Mutations in a minibinder against methyltransferase type 12

The target is methyltransferase type 12 from Paenibacillaceae.

Target sequence: MGTSNWQNISYCVELIRRVAPSSVLDVGVGFGRWGMICREFLDVWQGRVFREQWTTTIEGIEVFERSIDDYHDFFYNRIYRTEAYDFLVTQKEQRKYDLIILGDVLEHFTKRRGDELLRSCLEISRYVLLNIPIGQDWPQGSEYGNEYETHRSDWNEADFQKYPVVEKKMFKDYIGRDFATMLLQGSLLH

Starting binder sequence: SSELRRVVITKEDEETLAQPEAQILKGLFRQMYRERYGEGVPEEEVRAAFVVYLRKIYGELSR

Modelled complex:
Amino acid sequence: MGTSNWQNISYCVELIRRVAPSSVLDVGVGFGRWGMICREFLDVWQGRVFREQWTTTIEGIEVFERSIDDYHDFFYNRIYRTEAYDFLVTQKEQRKYDLIILGDVLEHFTKRRGDELLRSCLEISRYVLLNIPIGQDWPQGSEYGNEYETHRSDWNEADFQKYPVVEKKMFKDYIGRDFATMLLQGSLLH
Amino acid sequence: SSELRRVVITKEDEETLAQPEAQILKGLFRQMYRERYGEGVPEEEVRAAFVVYLRKIYGELSR
């Protein structure tokens, strides 16, 4: 297990705490990293240690139903078992969130669909926290046993000039590949 | 579980465990684990399970 993600997680925690969201949507739940982190820092650190005391609404979207089966109902209030593009763009769900987390999600879509997904997230949120590989050094092929982990697009910092980025930090992984964390200001006020 | 008894904690695992965010998450993980598998679960088992969990959430980058 590499150590390349430590600075990104600490920075993400700082941003999440600064936003202080009452409602969170974690797009691409995976193993539940962001649900656990959000629960810890938004409830437990606020003195709401036990599950019955928790007040933050944490929801998720995860299309691959077998990626996390034992963690979902502990940290998340609700997980929508659907594709993120379908949920957020095609169906245009009207739920609103203080924070939407796009943790390593956009690269799994074409550039066009990734842009549409990001815009839809901005329309229904106060903030979007985006984690994304930067540049072309990242694999484009399928991974073992999970076609949903296939990269379909490369993103560069310039691609985000048209978006309302209010915080950004660049990181390198354990073998020197670039990735970014960005906080974008959504359309919802307050 | 017998799989947890076979977990060998590596130097990389110790580096991950030393991260402040990992240490902060330990209590929440213990709460979850003991609610799922019993309040009597020994701390050694909880620690091994936490290491396995951290391998998933700290060692994965977007592909």
């Amino acid at each position: 297990m590499g150590t390349s993600n430590w600075q990104n997680i600490s920075y993400c925690v700082e941003l999440i705490r600064r936003v202080a969201p009452s409602s969170v949507l974690d797009v691409g739940v995976g193993f539940g990293r962001w649900g656990m982190i959000c629960r810890e820092f938004l409830d437990v650190w606020q003195g709401r240690v036990f599950r019955e005391q928790w007040t933050t609404t944490i929801e998720g979207i995860e299309v691959f139903e077998r990626s996390i089966d034992d963690y979902h109902d502990f940290f998340y209030n609700r997980i929508y078992r659907t594709e993120a593009y379908d949920f957020l763009v095609t169906q245009k769900e009207q739920r609103k969130y203080d924070l939407i987390i796009l943790g390593d999600v956009l690269e799994h879509f074409t550039k066009r669909r990734g842009d549409e997904l990001l815009r839809s997230c901005l329309e229904i949120s106060r903030y979007v926290l985006l984690n994304i590989p930067i540049g072309q050094d990242w694999p484009q092929g399928s991974e073992y046993g999970n076609e949903y982990e296939t990269h379909r697009s490369d993103w560069n910092e310039a691609d985000f000039q048209k978006y309302p980025v209010v915080e950004k930090k660049m990181f390198k992984d354990y073998i020197g590949r670039d990735f970014a964390t960005m906080l974008l200001q959504g359309s919802l006020l307050h | 579980s017998s799989e947890l008894r076979r977990v060998v904690i590596t130097k990389e695992d110790e580096e991950t465990l030393a991260q402040p965010e990992a240490q902060i998450l330990k209590g929440l993980f213990r709460q979850m684990y003991r609610e799922r598998y019993g309040e009597g679960v020994p701390e050694e088992e909880v620690r091994a399970a936490f290491v396995v969990y951290l391998r998933k959430i700290y060692g994965e980058l977007s592909r």

All structures and effects on binding described here are computed predictions, and none has been measured.

1. With E to G at position 12, the binder is predicted to engage the target about as readily as before. Neither residue makes a steady target contact, which probably explains the tolerance. The starting design remains the baseline.

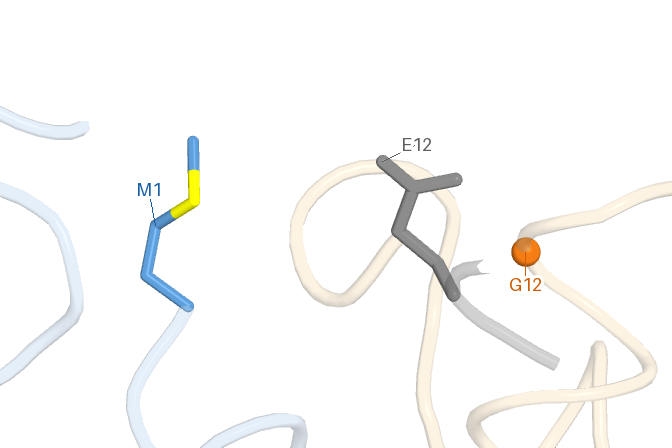
E to G at position 12 near target M1, with the old side chain gray, the new one orange and target residues blue. The close-ups each come from a single predicted structure, whose polar contacts are dashed; the text follows the consensus of the predictions, so the two can differ.

2. With M to W at position 32 and K to Y at position 56, the interaction is predicted to be disfavoured. In the baseline, binder M32 rests against target Y71, F74 and F75, and binder K56 against target F31. The variant cannot be placed reliably on the target, so its contacts offer no explanation.

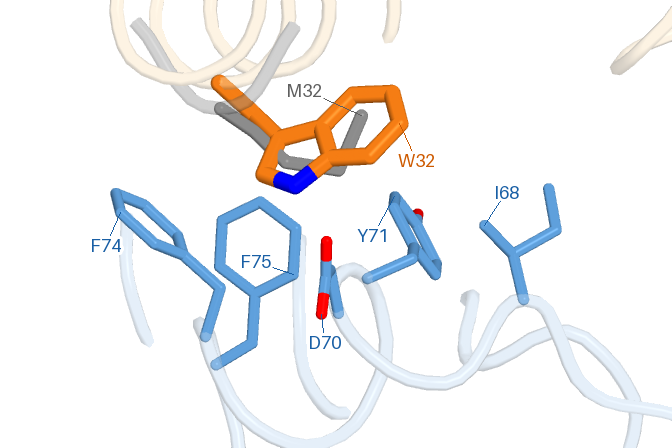
M to W at position 32, with target I68, D70, Y71, F74 and F75.

3. Once D to R at position 13 and Q to E at position 31 are introduced, the modelled interaction weakens. Binder D13 has no steady contact, whereas Q31 hydrogen-bonds to the backbone of target V49 and lies against target F50 and F74. Glutamate may forfeit that bond, but the variant's placement is uncertain.

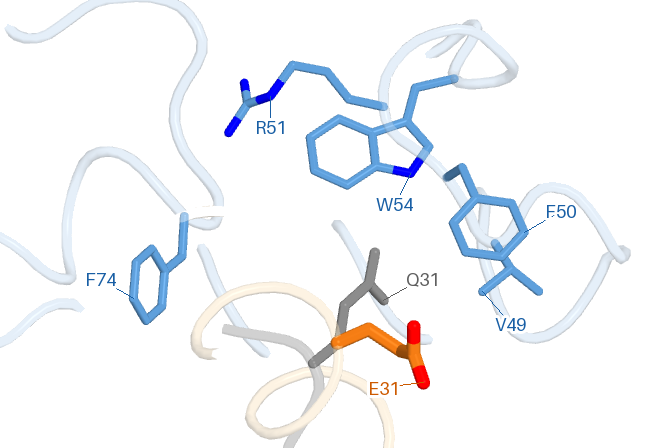
Q to E at position 31, with target V49, F50, R51, W54 and F74.

4. The variant with L to I at position 28 and Y to W at position 53 is expected to bind more avidly than the baseline. Binder I28 keeps leucine's contacts with target M36, R39, W54 and F75 but loses E40. Binder W53 retains target M36 and Y71, reaches R33 and hydrogen-bonds to the F31 backbone, plausibly through its indole NH. The binder shifts, and its E60 also bonds to that backbone. The mutations' contributions cannot be separated, and both enter the baseline.

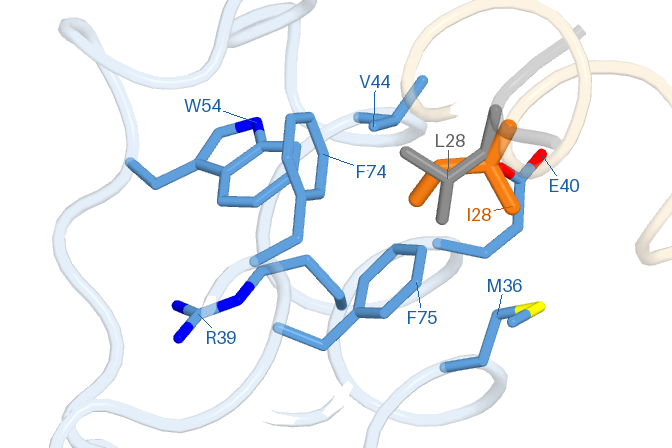
L to I at position 28, with target M36, R39, E40, W54 and F75.

5. Predicted affinity for the variant with Q to I at position 31 and E to D at position 60 goes down. Binder I31 touches target V44 but cannot supply glutamine's hydrogen bond to V49. The shorter binder D60 loses a bond to the target F31 backbone and a salt bridge with target R66. The binder shifts, and its W53 also loses its backbone bond. These polar losses may together explain the decline.

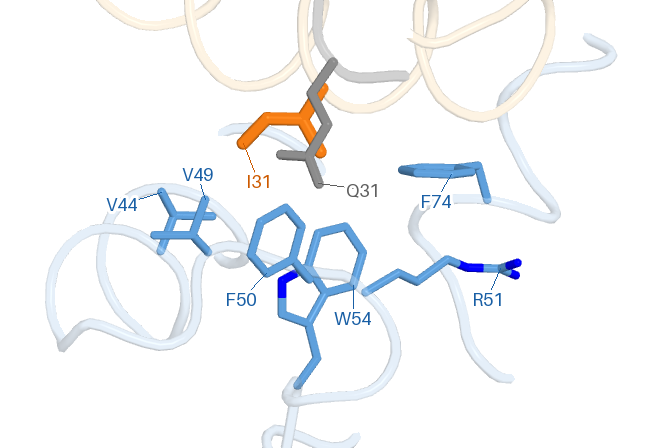
Q to I at position 31, with target V44, V49, F50 and F74.

6. For L to V at position 25 with Y to K at position 58, the computed consequence is a large loss in complex formation. Binder V25 keeps target M36 and I37. Binder Y58 lies against target G2 and T3, while lysine only grazes T3 and W6, and binder E21 loses its salt bridge with target R33. Removing the ring may be costly, although the smaller valine could also contribute.

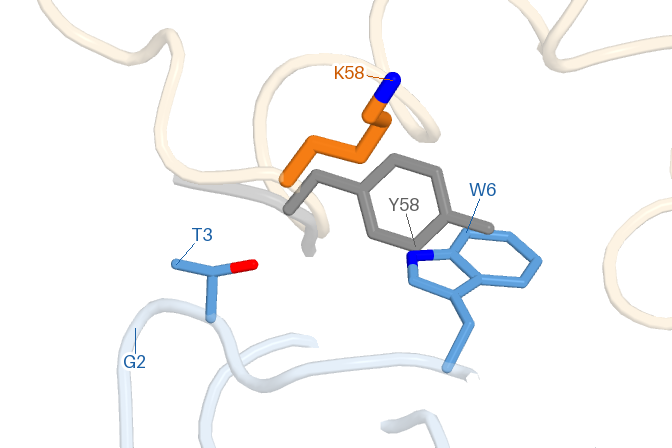
Y to K at position 58, with target G2, T3 and W6.

7. With E to R at position 35, the binder is predicted to engage the target far less readily. Binder E35 lies against target F74, and the variant has no dependable binding orientation. The charge reversal is poorly tolerated in this background, for reasons the contacts do not reveal.

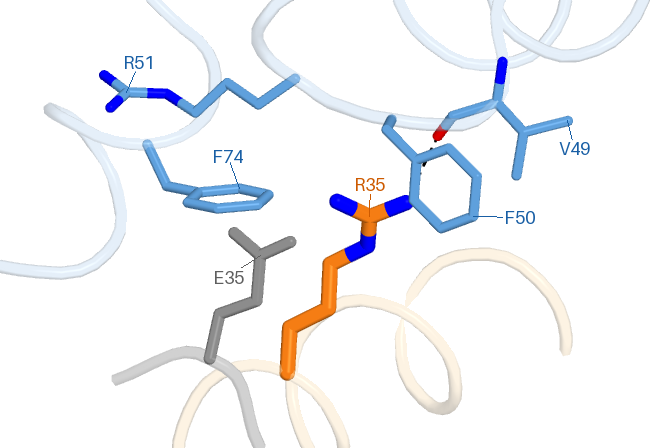
E to R at position 35, with target V49, F50, R51 and F74.

8. With E to G at position 12 and A to R at position 49, the interaction is predicted to be strongly disfavoured. Binder E12 and A49 only brush target M1 and Y71, respectively, and the variant's placement is unreliable. Glycine alone is roughly neutral in variant 1, on an earlier baseline, so a bulky arginine near target Y71 is the likelier cause.

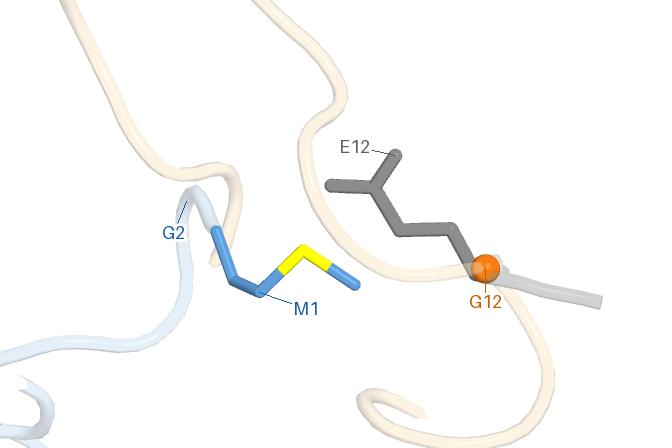
E to G at position 12 near target M1 and G2, with the variant laid onto the earlier design's pose.

9. Once M to Y at position 32 is introduced, the modelled interaction strengthens. Tyrosine keeps target Y71, F74 and F75 and adds D70, suggesting that a ring with a polar tip suits this aromatic patch and its acidic edge. The binder shifts, its R36 forms a salt bridge with target D70, and its I28 leaves target R39 and W54. The mutation joins the baseline.

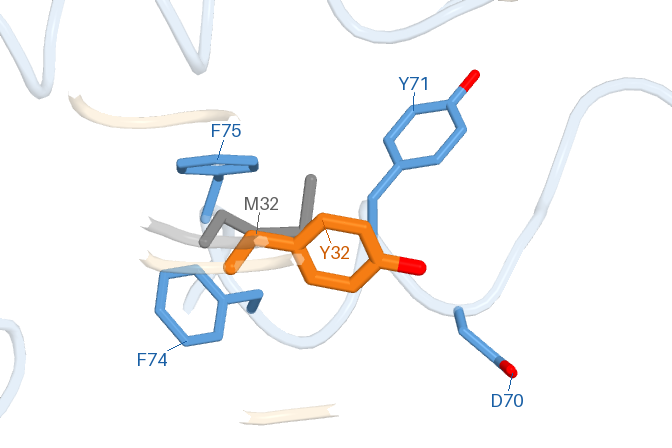
M to Y at position 32, with target D70, Y71, F74 and F75.

10. The variant with Y to M at position 37 and Y to F at position 58 is expected to bind less avidly than the baseline. Binder position 37 loses a faint contact with target D70, while F58 keeps target W6 and adds I9. The binder shifts and gains hydrogen bonds elsewhere, but loses the links from its E21 to target R33 and its W53 to the target F31 backbone. Those losses may outweigh the gains.

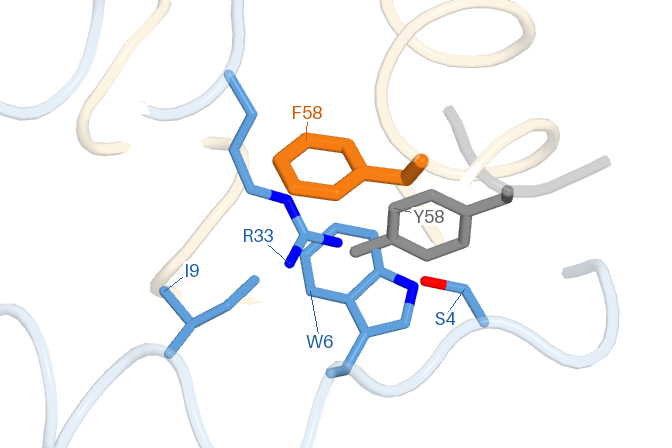
Y to F at position 58, with target S4, W6, I9 and R33.

11. Predicted affinity for K to E at position 56 falls sharply. Binder K56 rests on target F31, and the variant cannot be positioned with confidence. Lysine's long, positively tipped chain may suit an aromatic ring better than a shorter acid does.

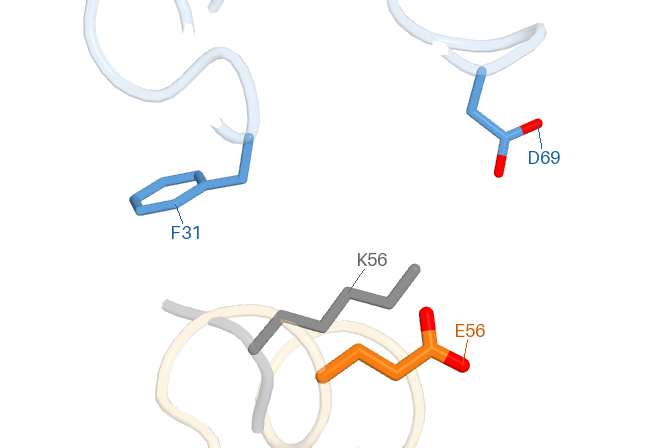
K to E at position 56, with target F31 and D69.

12. For I to H at position 28 with L to N at position 61, the computed result is a large loss in binding. Binder I28 contacts target M36, E40 and F75, and binder L61 contacts target S4 and N5. Both replacements are more polar and may weaken packing, but no reliable arrangement emerges to show this.

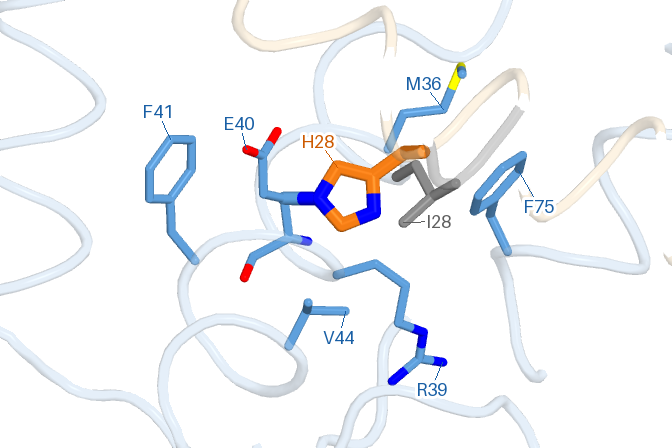
I to H at position 28, with target M36, R39, E40, F41 and F75.

13. With E to A at position 21 and E to D at position 60, the binder is predicted to engage the target less readily. Alanine cannot keep the salt bridge with target R33 and only grazes target I9. Binder position 60 loses target M1, and binder W53 loses its bond to the target F31 backbone. The missing salt bridge is a plausible cause, but is not isolated.

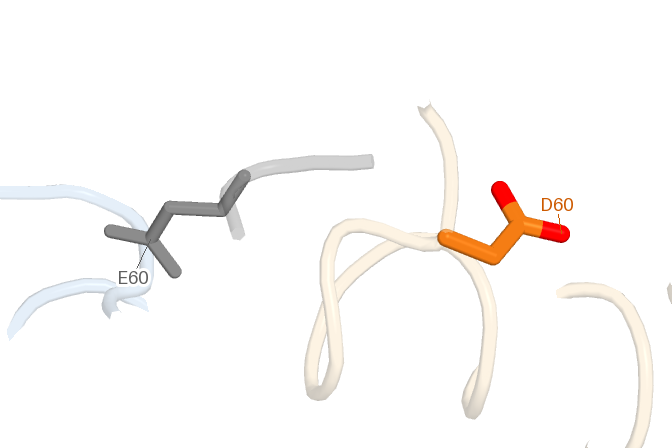
E to D at position 60, with the old binder laid onto the new pose and no target residue close enough to draw.

14. With I to M at position 28 and L to A at position 61, the interaction is predicted to be strongly disfavoured. Binder M28 adds target R39, V44 and W54, while A61 loses target S4 and N5. Binder I24 and Q31 also leave target E40 and F50, respectively. Methionine may disturb its neighbours, or the loss of leucine, shared with variant 12, may matter more.

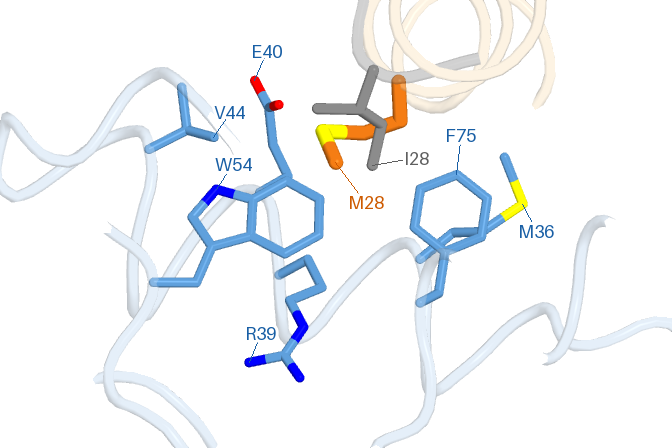
I to M at position 28, with target M36, R39, E40, V44, W54 and F75.

15. Once F to W at position 29 and E to R at position 35 are introduced, the modelled interaction strengthens. Binder W29 keeps target M36 and adds Y71, while binder R35 keeps target F74 and forms a salt bridge with E52. The same arginine fares far worse in variant 7, so its effect appears to depend on context, perhaps binder W29, Y32 or the shifted pose. Both mutations enter the baseline.

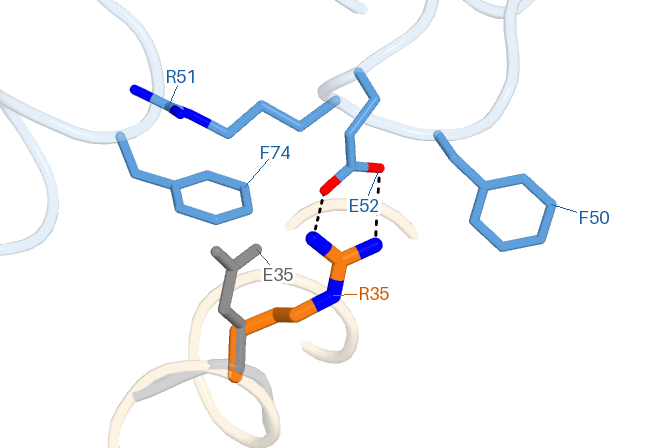
E to R at position 35, with target F50, R51, E52 and F74.

16. The variant with Q to E at position 31 is expected to bind less avidly than the baseline. Glutamate keeps target F50 and F74 but loses the hydrogen bonds to the V49 and R51 backbone. A carboxylate lacks glutamine's hydrogen-bond donor, a likely explanation that also fits variants 3 and 5.

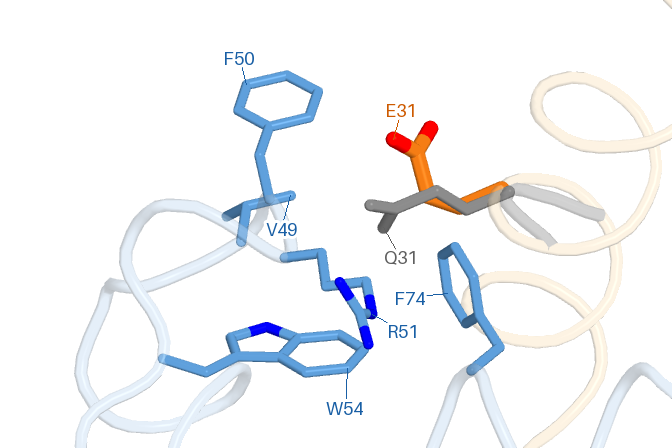
Q to E at position 31, with target V49, F50, R51, W54 and F74.

17. Predicted affinity for I to M at position 57 stays about the same. Both side chains lie against target F31 and R33, so either hydrophobic shape seems adequate, although binder L25 and W53 lose touch with target E40 and R33, respectively. The baseline keeps isoleucine.

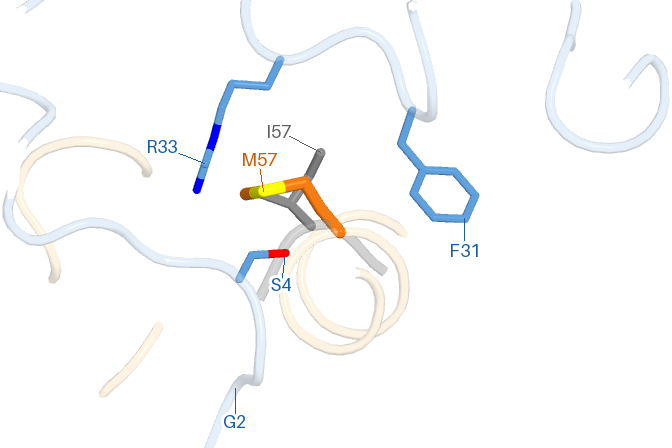
I to M at position 57, with target G2, S4, F31 and R33.

The best design is variant 15, which is predicted to bind far better than the start. It carries L to I at position 28, F to W at 29, M to Y at 32, E to R at 35 and Y to W at 53.

Final binder sequence: SSELRRVVITKEDEETLAQPEAQILKGIWRQYYRRRYGEGVPEEEVRAAFVVWLRKIYGELSR

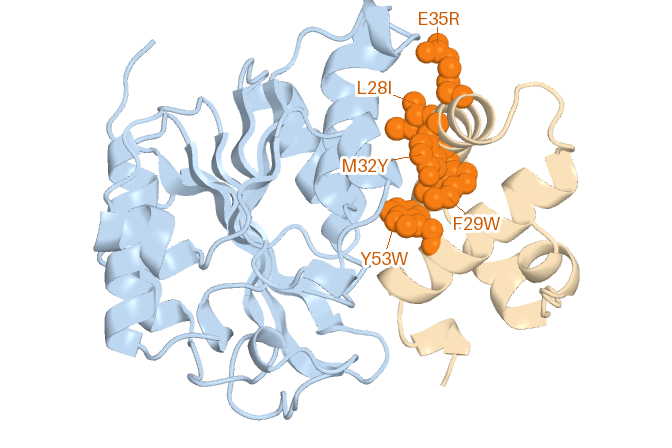
The final complex, with the target pale blue, the binder pale orange and side chains that differ from the start as orange spheres.

The predictions favour a binder whose third and fourth helices cover the target's hydrophobic surface. Aliphatic binder residues I24, L25 and I28 lie along the target helix bearing M36, I37 and F41. Aromatic binder residues W29, Y32 and W53 gather around target Y71, with Y32 extending to target F74 and F75. Binder K56 and either isoleucine or methionine at 57 cover target F31, and binder Y58 meets target W6.

Around this core, the favoured polar contacts run from binder Q31 to the target V49 and R51 backbone, and from binder W53 to the target F31 backbone. Salt bridges pair binder E21 with target R33, binder R36 with target D70 and, in the final background, binder R35 with target E52.

The predictions argue most directly against glutamate at binder positions 31 and 56, and against arginine at 35 in the earlier background. Paired mutations also suggest, less certainly, avoiding alanine at 21, histidine or methionine at 28, isoleucine at 31, tryptophan at 32, arginine at 49, aspartate at 60, and replacement of binder Y58 or L61.